# Reading an antibody interface with a DUF3006 protein

The starting design was an antibody Fv seated across several strands, loops and a short helix of its target, a DUF3006 domain-containing protein from Bacillota. All structures and binding effects here were predicted by computation, not measured.

Target: MKTVSIDRFEGKYAVCEDKDGGLFGIESAELPEGAKEGTVLQIDDTEGILQIDQQETDRRRKQNARLQNDVFSR

Starting design: VH: QVQLVQSGAEVKKPGSSVKVSCKASGGNFNKYVFSWVRQAPGQGLEYLGYIVAYLGTTRYNQKFKGRVTITADKSTSTAYMELSSLRSEDTAVYYCARDRISFGSDEDTNYWGQGTMVTVSS VL: DVVMTQSPLSLPVTLGQPASISCRSSQSLQESLGDTELYWFQQRPGQSPRRLIYKVSNRDSGVPDRFSGSGSGTDFTLKISRVEAEDVGVYYCMQDLSLPATFGQGTKLEIK

Structure prediction before any mutation:
Amino acid sequence: MKTVSIDRFEGKYAVCEDKDGGLFGIESAELPEGAKEGTVLQIDDTEGILQIDQQETDRRRKQNARLQNDVFSR
Amino acid sequence: QVQLVQSGAEVKKPGSSVKVSCKASGGNFNKYVFSWVRQAPGQGLEYLGYIVAYLGTTRYNQKFKGRVTITADKSTSTAYMELSSLRSEDTAVYYCARDRISFGSDEDTNYWGQGTMVTVSS
Amino acid sequence: DVVMTQSPLSLPVTLGQPASISCRSSQSLQESLGDTELYWFQQRPGQSPRRLIYKVSNRDSGVPDRFSGSGSGTDFTLKISRVEAEDVGVYYCMQDLSLPATFGQGTKLEIK
Repeated sequence: MKTVSIDRFEGKYAVCEDKDGGLFGIESAELPEGAKEGTVLQIDDTEGILQIDQQETDRRRKQNARLQNDVFSR
Repeated sequence: QVQLVQSGAEVKKPGSSVKVSCKASGGNFNKYVFSWVRQAPGQGLEYLGYIVAYLGTTRYNQKFKGRVTITADKSTSTAYMELSSLRSEDTAVYYCARDRISFGSDEDTNYWGQGTMVTVSS
Repeated sequence: DVVMTQSPLSLPVTLGQPASISCRSSQSLQESLGDTELYWFQQRPGQSPRRLIYKVSNRDSGVPDRFSGSGSGTDFTLKISRVEAEDVGVYYCMQDLSLPATFGQGTKLEIK
């Protein structure tokens, strides 16, 4: 299992970032329904599937919201 | 060894439908995209659409969207293309082709079936 | 649809000599990540198409190194450094950046 996140969409591709900061594209037609900017995906090369990791997606979004609030709540 | 074996030639009347099968062997069916391409006699290649096997997601050339349906059966490792409301200009050899999904790692992924001649005669 | 224009459409070549096929697209085939969605196919007489080159310059497995692809943006070239008898057939470029994928008209390579 390899973990990646969607950075943005450009044309028919989702631009994804791996744990090392490398960028690569996944065709939007190959994404599970519900995938959008900030979605964390798990790539299972053995089964040849790609799944949304909703728990990690939600965790990262909550963490980002807290950081923004900390900057502005002073 | 990877093989794509298509169903046999068909002779059809205008207004009818045809369904061509494409059985894949020698790989994990779920890891691929299956495309359909046709070639009218003496002409070039024309793309019809594709199916992402593990999701069932399809994308069609708008020229054919109202008449073409692409499906897949994972249990038999078979992709299908059905073209309805046939016309004489649909006379062509119909090919299936396999390719990797974009997050796959196997460079040796593009294979073509032998083609299926569909003749539409009035 | 993205229009793919090949030249020449007919290419007679002497055995052992180089051959060059041009493909031009009606719009850039490059995405922001640097990938360029240009592909080359060979169709030998009486056979199904076979992919030779993916993403401009990468040879598929089993493709002889006398085949090479190059280009960027809208202009692409397939070269055969030394034509052999088995190279007879029709060559197609294809774009897969914009749906639907589209092919050039084909270039018929024959031995003169």

Numbering runs sequentially along each chain. Heavy CDR-H2 and CDR-H3 surrounded target Ala29 and Glu30 and reached a hydrophobic patch formed by Ile26, Ile43, Ile49 and Leu50. The light chain met the target's turn around Glu10 to Tyr13. Each round edited the best design so far, called the template, and was compared with it.

## The light-chain edge

Round 1 changed light serine 32 to glycine and light leucine 99 to aspartate. The serine had hydrogen-bonded to target Glu10, while the leucine had no consistent partner. With both edits, the complex was predicted to form much more readily, and this became the template.

Light Gly32 only grazed Glu10, and light Asp99 made no lasting contact. Elsewhere, heavy Asn30 and Ser105 gained hydrogen bonds to the backbones of target Glu47 and Asp45, respectively, and heavy Phe103 gained contact with target Glu30. The Fv may have settled differently, but neither edit can be credited alone.

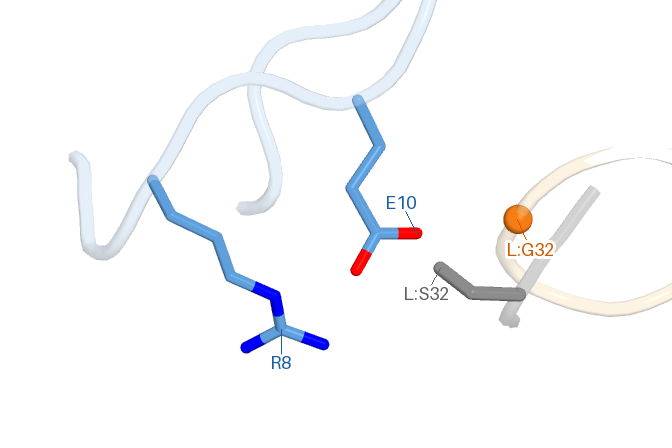
Light serine 32 to glycine near target Arg8 and Glu10, with the old side chain gray, the new residue orange and the target blue. The close-ups each come from a single predicted structure, whose polar contacts are dashed; the text goes by what most predictions agree on, which may be fewer bonds.

## The hydrophobic patch and neighboring helix

Round 2 changed heavy tyrosine 54 to valine. The tyrosine had hydrogen-bonded to the backbone of target Glu30 and rested on Ile49 and Leu50. The variant was predicted to bind far less tightly than the template, and no reliable binding arrangement emerged. Valine lacks both the ring's reach and its hydroxyl, so it probably served neither role.

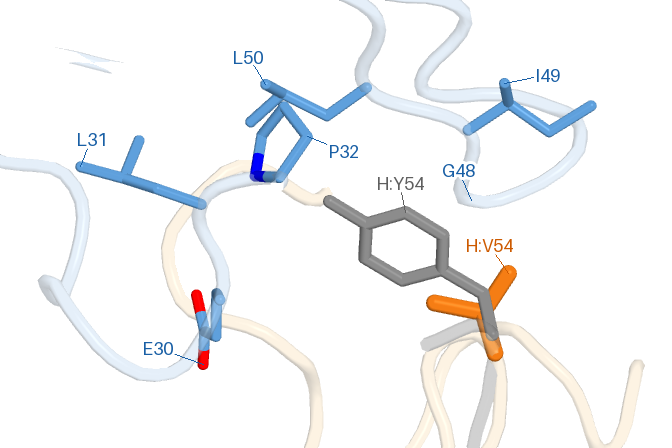
Heavy tyrosine 54 to valine, with target Glu30, Ile49 and Leu50.

Round 3 changed heavy phenylalanine 103 to isoleucine. The ring had touched target Ile26, Glu30, Ile43, Gly48, Ile49 and Leu50. The edit made predicted binding much weaker and left the Fv's placement uncertain. Hydrophobicity alone was apparently insufficient, perhaps because a shorter, branched side chain could not cover the same surface.

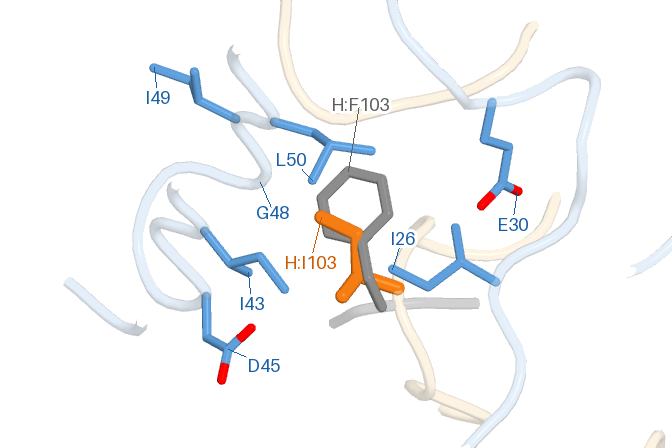
Heavy phenylalanine 103 to isoleucine among target Ile26, Ile43, Ile49 and Leu50.

Round 4 changed heavy serine 102 to arginine. The serine had hydrogen-bonded to the backbone of target Glu27 and held Glu30 through both its hydroxyl and its own backbone. After this edit, the complex was expected to form far less readily. It could not be modelled confidently. Despite the nearby acids, arginine was probably too large for such close backbone contact.

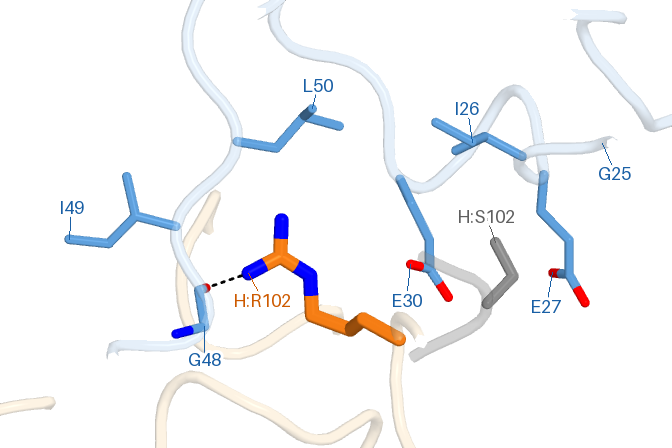
Heavy serine 102 to arginine beside target Glu27 and Glu30.

Round 5 returned to the ring on the hydrophobic patch, changing heavy phenylalanine 103 to serine. This variant bound far less tightly in the prediction, with no dependable orientation. A small polar group would presumably leave the patch uncovered.

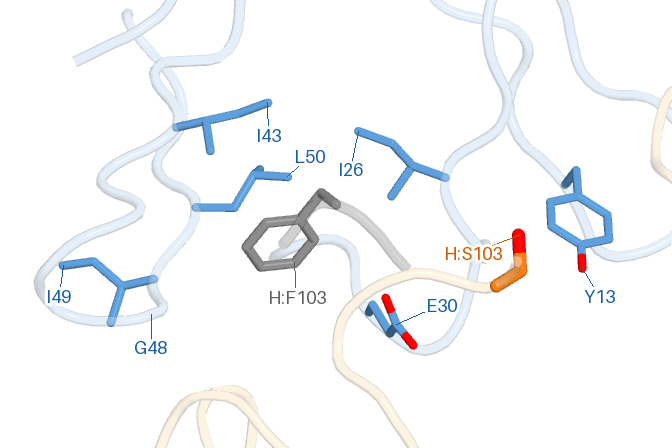
Heavy phenylalanine 103 to serine, overlaid on the template's pose, with target Ile26, Ile43 and Leu50.

Round 6 combined heavy tyrosine 54 to asparagine with heavy phenylalanine 103 to serine. Both rings had leaned on target Ile49 and Leu50. The pair made computed binding much weaker, and the contacts were unresolved. The serine edit had already been damaging alone, so asparagine's share was unknown.

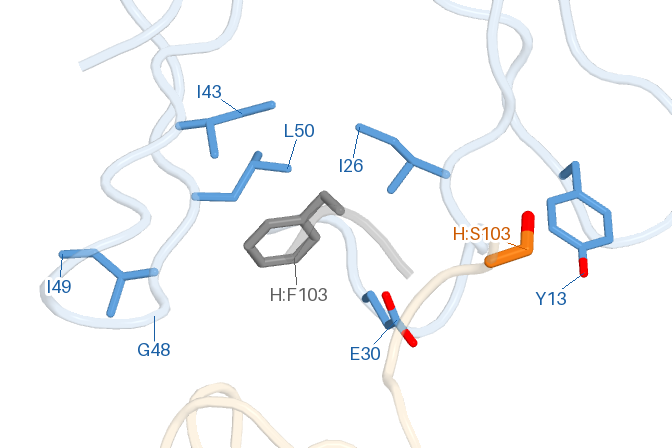
Heavy phenylalanine 103 to serine in the paired variant, overlaid on the template's pose near target Ile49 and Leu50.

Round 7 changed heavy valine 52, which sat against target Glu30, to methionine. With methionine, the modelled complex formed much less readily and had no trustworthy geometry. The longer side chain may have crowded the helix.

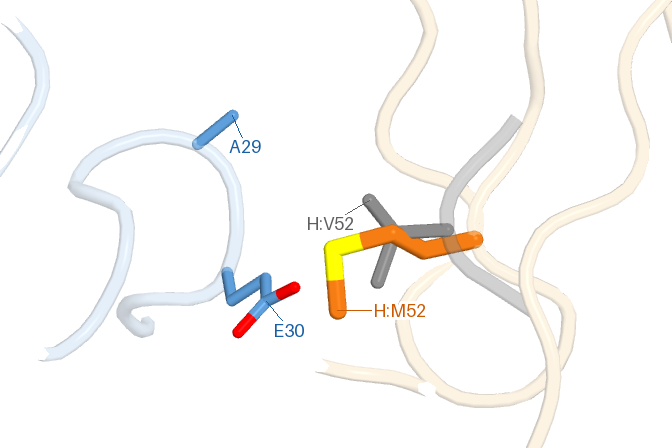
Heavy valine 52 to methionine beside target Ala29 and Glu30.

## Around the rim

Round 8 changed heavy asparagine 30 to aspartate and heavy glycine 104 to tyrosine. The asparagine had bonded to the backbone of target Glu47, and the glycine had brushed Asp45. The variant was predicted to bind far less tightly and could not be placed reliably. Added negative charge near an acidic loop or added bulk could each have been responsible.

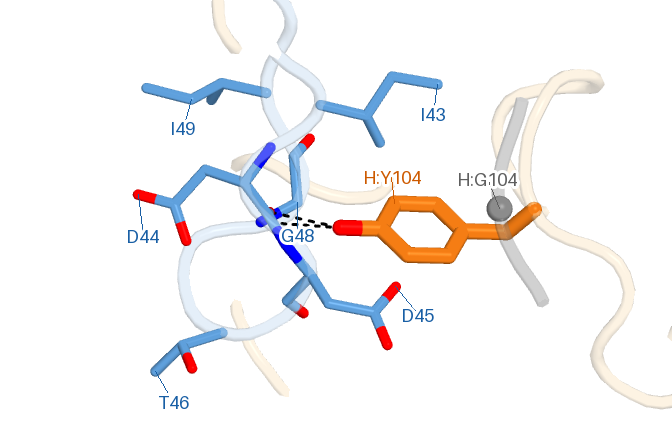
Heavy glycine 104 to tyrosine near target Ile43, Asp44 and Asp45.

Round 9 changed heavy leucine 55 to isoleucine. The leucine had nestled against target Glu30, Leu31 and Pro32. The edit made predicted binding much weaker. Isoleucine only skimmed target Ala29, Leu31 and Pro32. Heavy Thr57 gained contacts with Ala29, but heavy Asn30 and Lys31 lost their bonds to the target backbone, and heavy Phe103 lost Glu30. Branching nearer the backbone probably altered the seating.

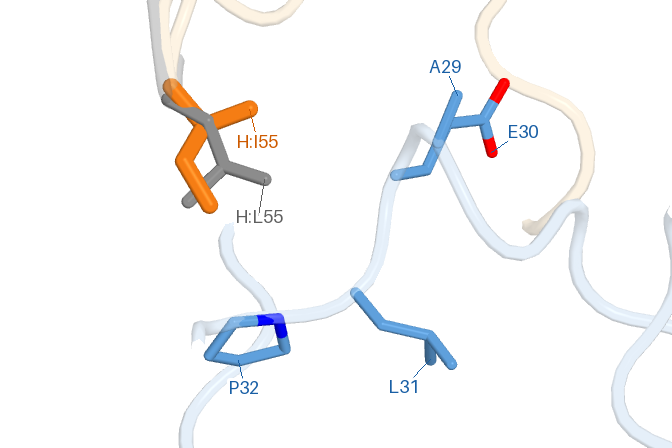
Heavy leucine 55 to isoleucine against target Ala29 through Pro32.

Round 10 changed light lysine 55, in glancing contact with target Tyr13, to leucine. Upon this edit, the complex was predicted to form far less readily, and its arrangement was uncertain. That faint contact did not explain so large an effect.

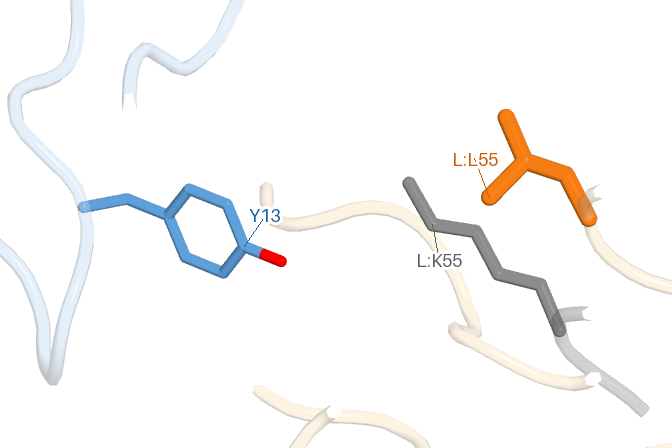
Light lysine 55 to leucine near target Tyr13.

## Bonds to the target backbone

Round 11 changed heavy serine 102, the partner of target Glu27 and Glu30, to asparagine. The variant was expected to bind much less tightly, and no clear interface emerged. As with arginine, a larger polar group apparently could not reproduce serine's hydrogen-bond geometry.

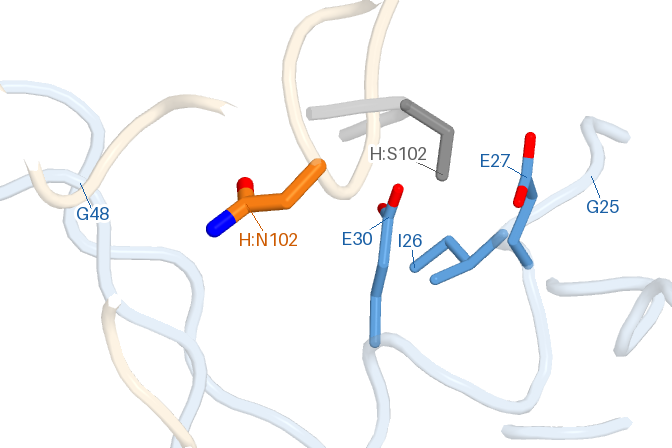
Heavy serine 102 to asparagine, overlaid on the template's pose, with target Glu27 and Glu30.

Round 12 changed heavy asparagine 30, bonded to the backbone of target Glu47, to histidine. This made modelled binding much weaker. Histidine kept that bond, and heavy Val52 and Thr57 gained contact with target Ala29. However, heavy Lys31 lost its bond to the backbone of target Asp45, while heavy Tyr54 and Phe103 lost touch with target Leu50 and Glu30, respectively. Accommodating the ring may have shifted the neighboring loops.

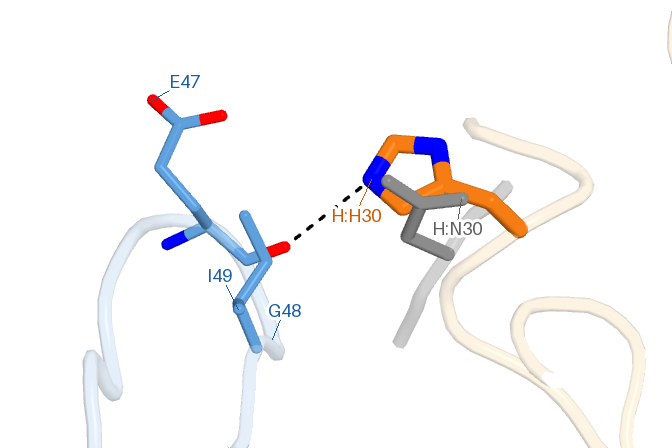
Heavy asparagine 30 to histidine beside target Glu47, Gly48 and Ile49.

Round 13 changed heavy serine 102 to glycine and heavy phenylalanine 103 to tyrosine. These had held target Glu27 and Glu30 and the hydrophobic patch. With both edits, the computed complex formed far less readily and lacked a credible structure. Removing a bonding hydroxyl or adding one among nonpolar residues could each have hurt.

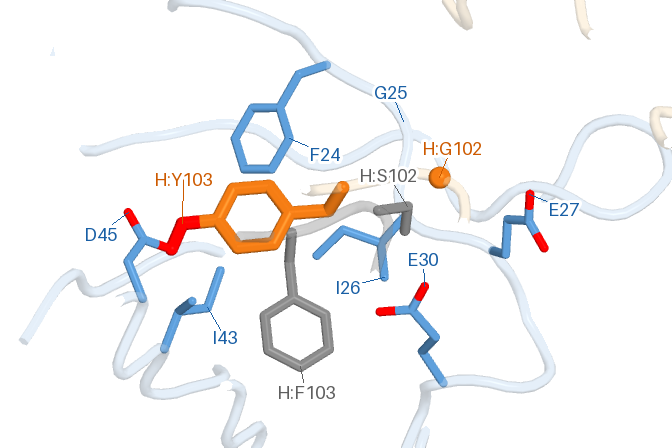
Heavy serine 102 to glycine and phenylalanine 103 to tyrosine, with target Ile26, Glu27, Glu30 and Ile43.

## Between the helix and the acidic loop

Round 14 changed heavy isoleucine 101, which touched target Glu30 and Gly48, to threonine. The variant was predicted to bind more tightly and became the template. Threonine kept only the Glu30 contact. A smaller, polar side chain probably suited that charged neighbor, although it showed no new hydrogen bond.

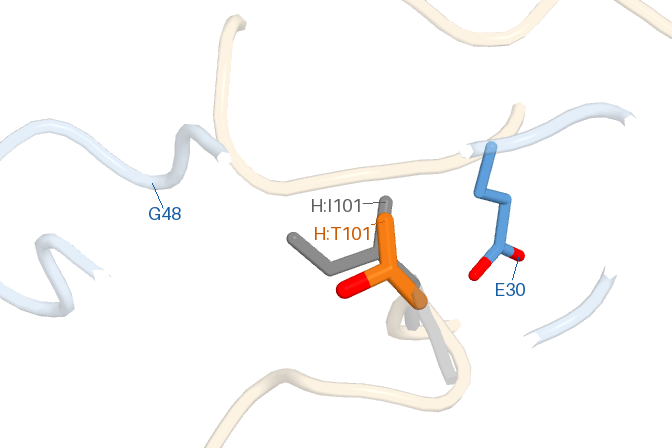
Heavy isoleucine 101 to threonine near target Glu30 and Gly48.

Round 15 changed heavy threonine 101, resting on target Glu30, to leucine. The edit made predicted binding weaker. Leucine still touched Glu30, suggesting that size or polarity mattered more than contact alone.

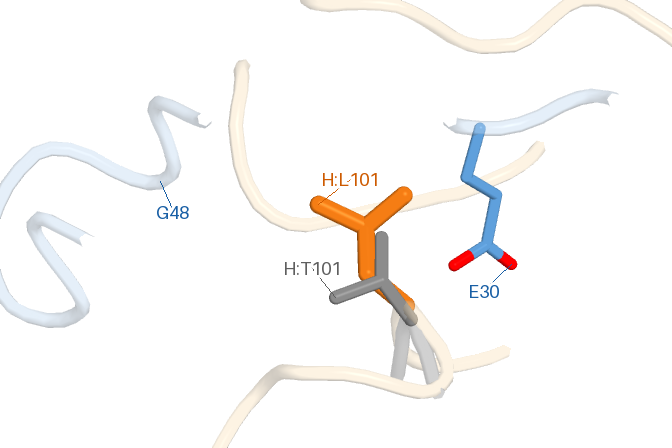
Heavy threonine 101 to leucine near target Glu30 and Gly48.

Round 16 changed heavy lysine 31 to alanine and heavy valine 52 to tyrosine. The lysine had formed a salt bridge with target Asp45, bonded to its backbone and touched Gly48, while the valine had met Glu30. After these edits, the complex was expected to form much less readily, with its contacts undetermined. Either the missing charge or crowding at the helix could account for this.

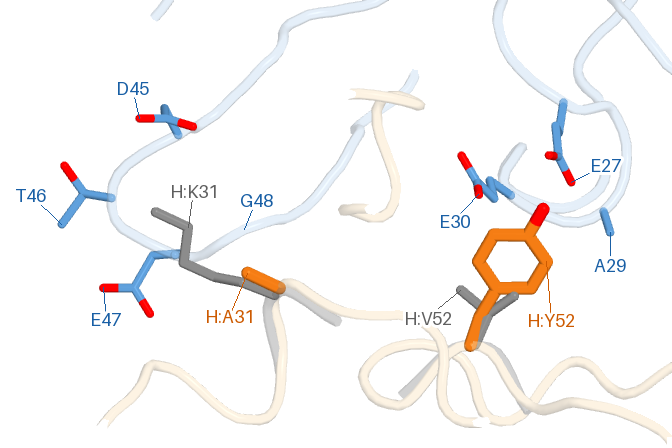
Heavy lysine 31 to alanine and valine 52 to tyrosine, overlaid on the template's pose, with target Glu30, Asp45 and Gly48.

Round 17 changed heavy threonine 101 to lysine and heavy glycine 104 to histidine. The threonine had contacted target Glu30, and the glycine had grazed Asp45. The variant was predicted to bind far less tightly, with no convincing placement. Both variants that enlarged heavy Gly104 fared badly, suggesting limited room, but neither isolated that edit.

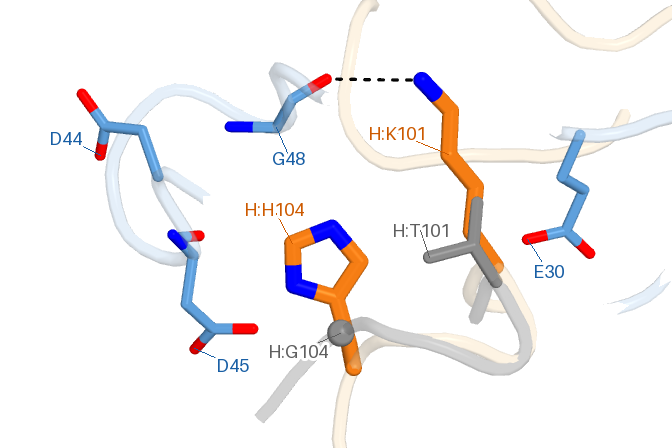
Heavy threonine 101 to lysine and glycine 104 to histidine, with target Glu30, Asp44 and Asp45.

## The whole interface

The best design came from round 14 and carried light Gly32, light Asp99 and heavy Thr101. Its predicted binding was far stronger than the start's, with a confidently modelled interface.

Final design: VH: QVQLVQSGAEVKKPGSSVKVSCKASGGNFNKYVFSWVRQAPGQGLEYLGYIVAYLGTTRYNQKFKGRVTITADKSTSTAYMELSSLRSEDTAVYYCARDRTSFGSDEDTNYWGQGTMVTVSS VL: DVVMTQSPLSLPVTLGQPASISCRSSQSLQEGLGDTELYWFQQRPGQSPRRLIYKVSNRDSGVPDRFSGSGSGTDFTLKISRVEAEDVGVYYCMQDLSDPATFGQGTKLEIK

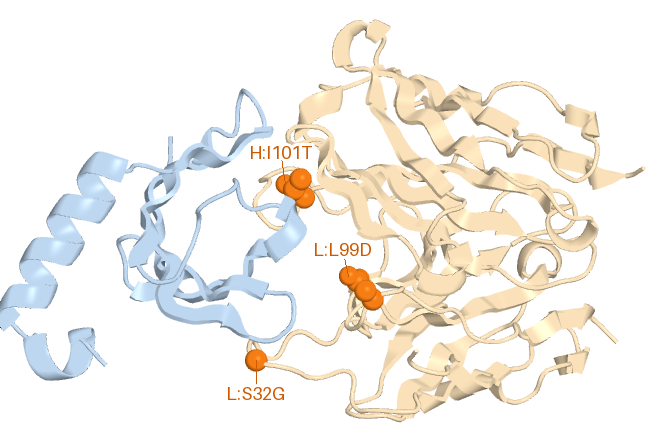
The final complex, with the target pale blue, the binder pale orange and side chains differing from the start as orange spheres.

For this target, the predictions favored two aromatics on the hydrophobic patch, heavy Phe103 and Tyr54. Around target Glu30, they preferred small polar residues at heavy 101 and 102, compact valine at heavy 52 and leucine at heavy 55. On the flanks, the best model paired heavy Lys31 with target Asp45, light Asp96 with target Lys12, and light Glu37 with target Tyr13.

The predictions also favored light Gly32 and Asp99 as a pair, and keeping heavy Asn30, light Lys55 and, less certainly, heavy Gly104. They argued against removing either aromatic, adding bulk beside the helix, or treating leucine and isoleucine as interchangeable.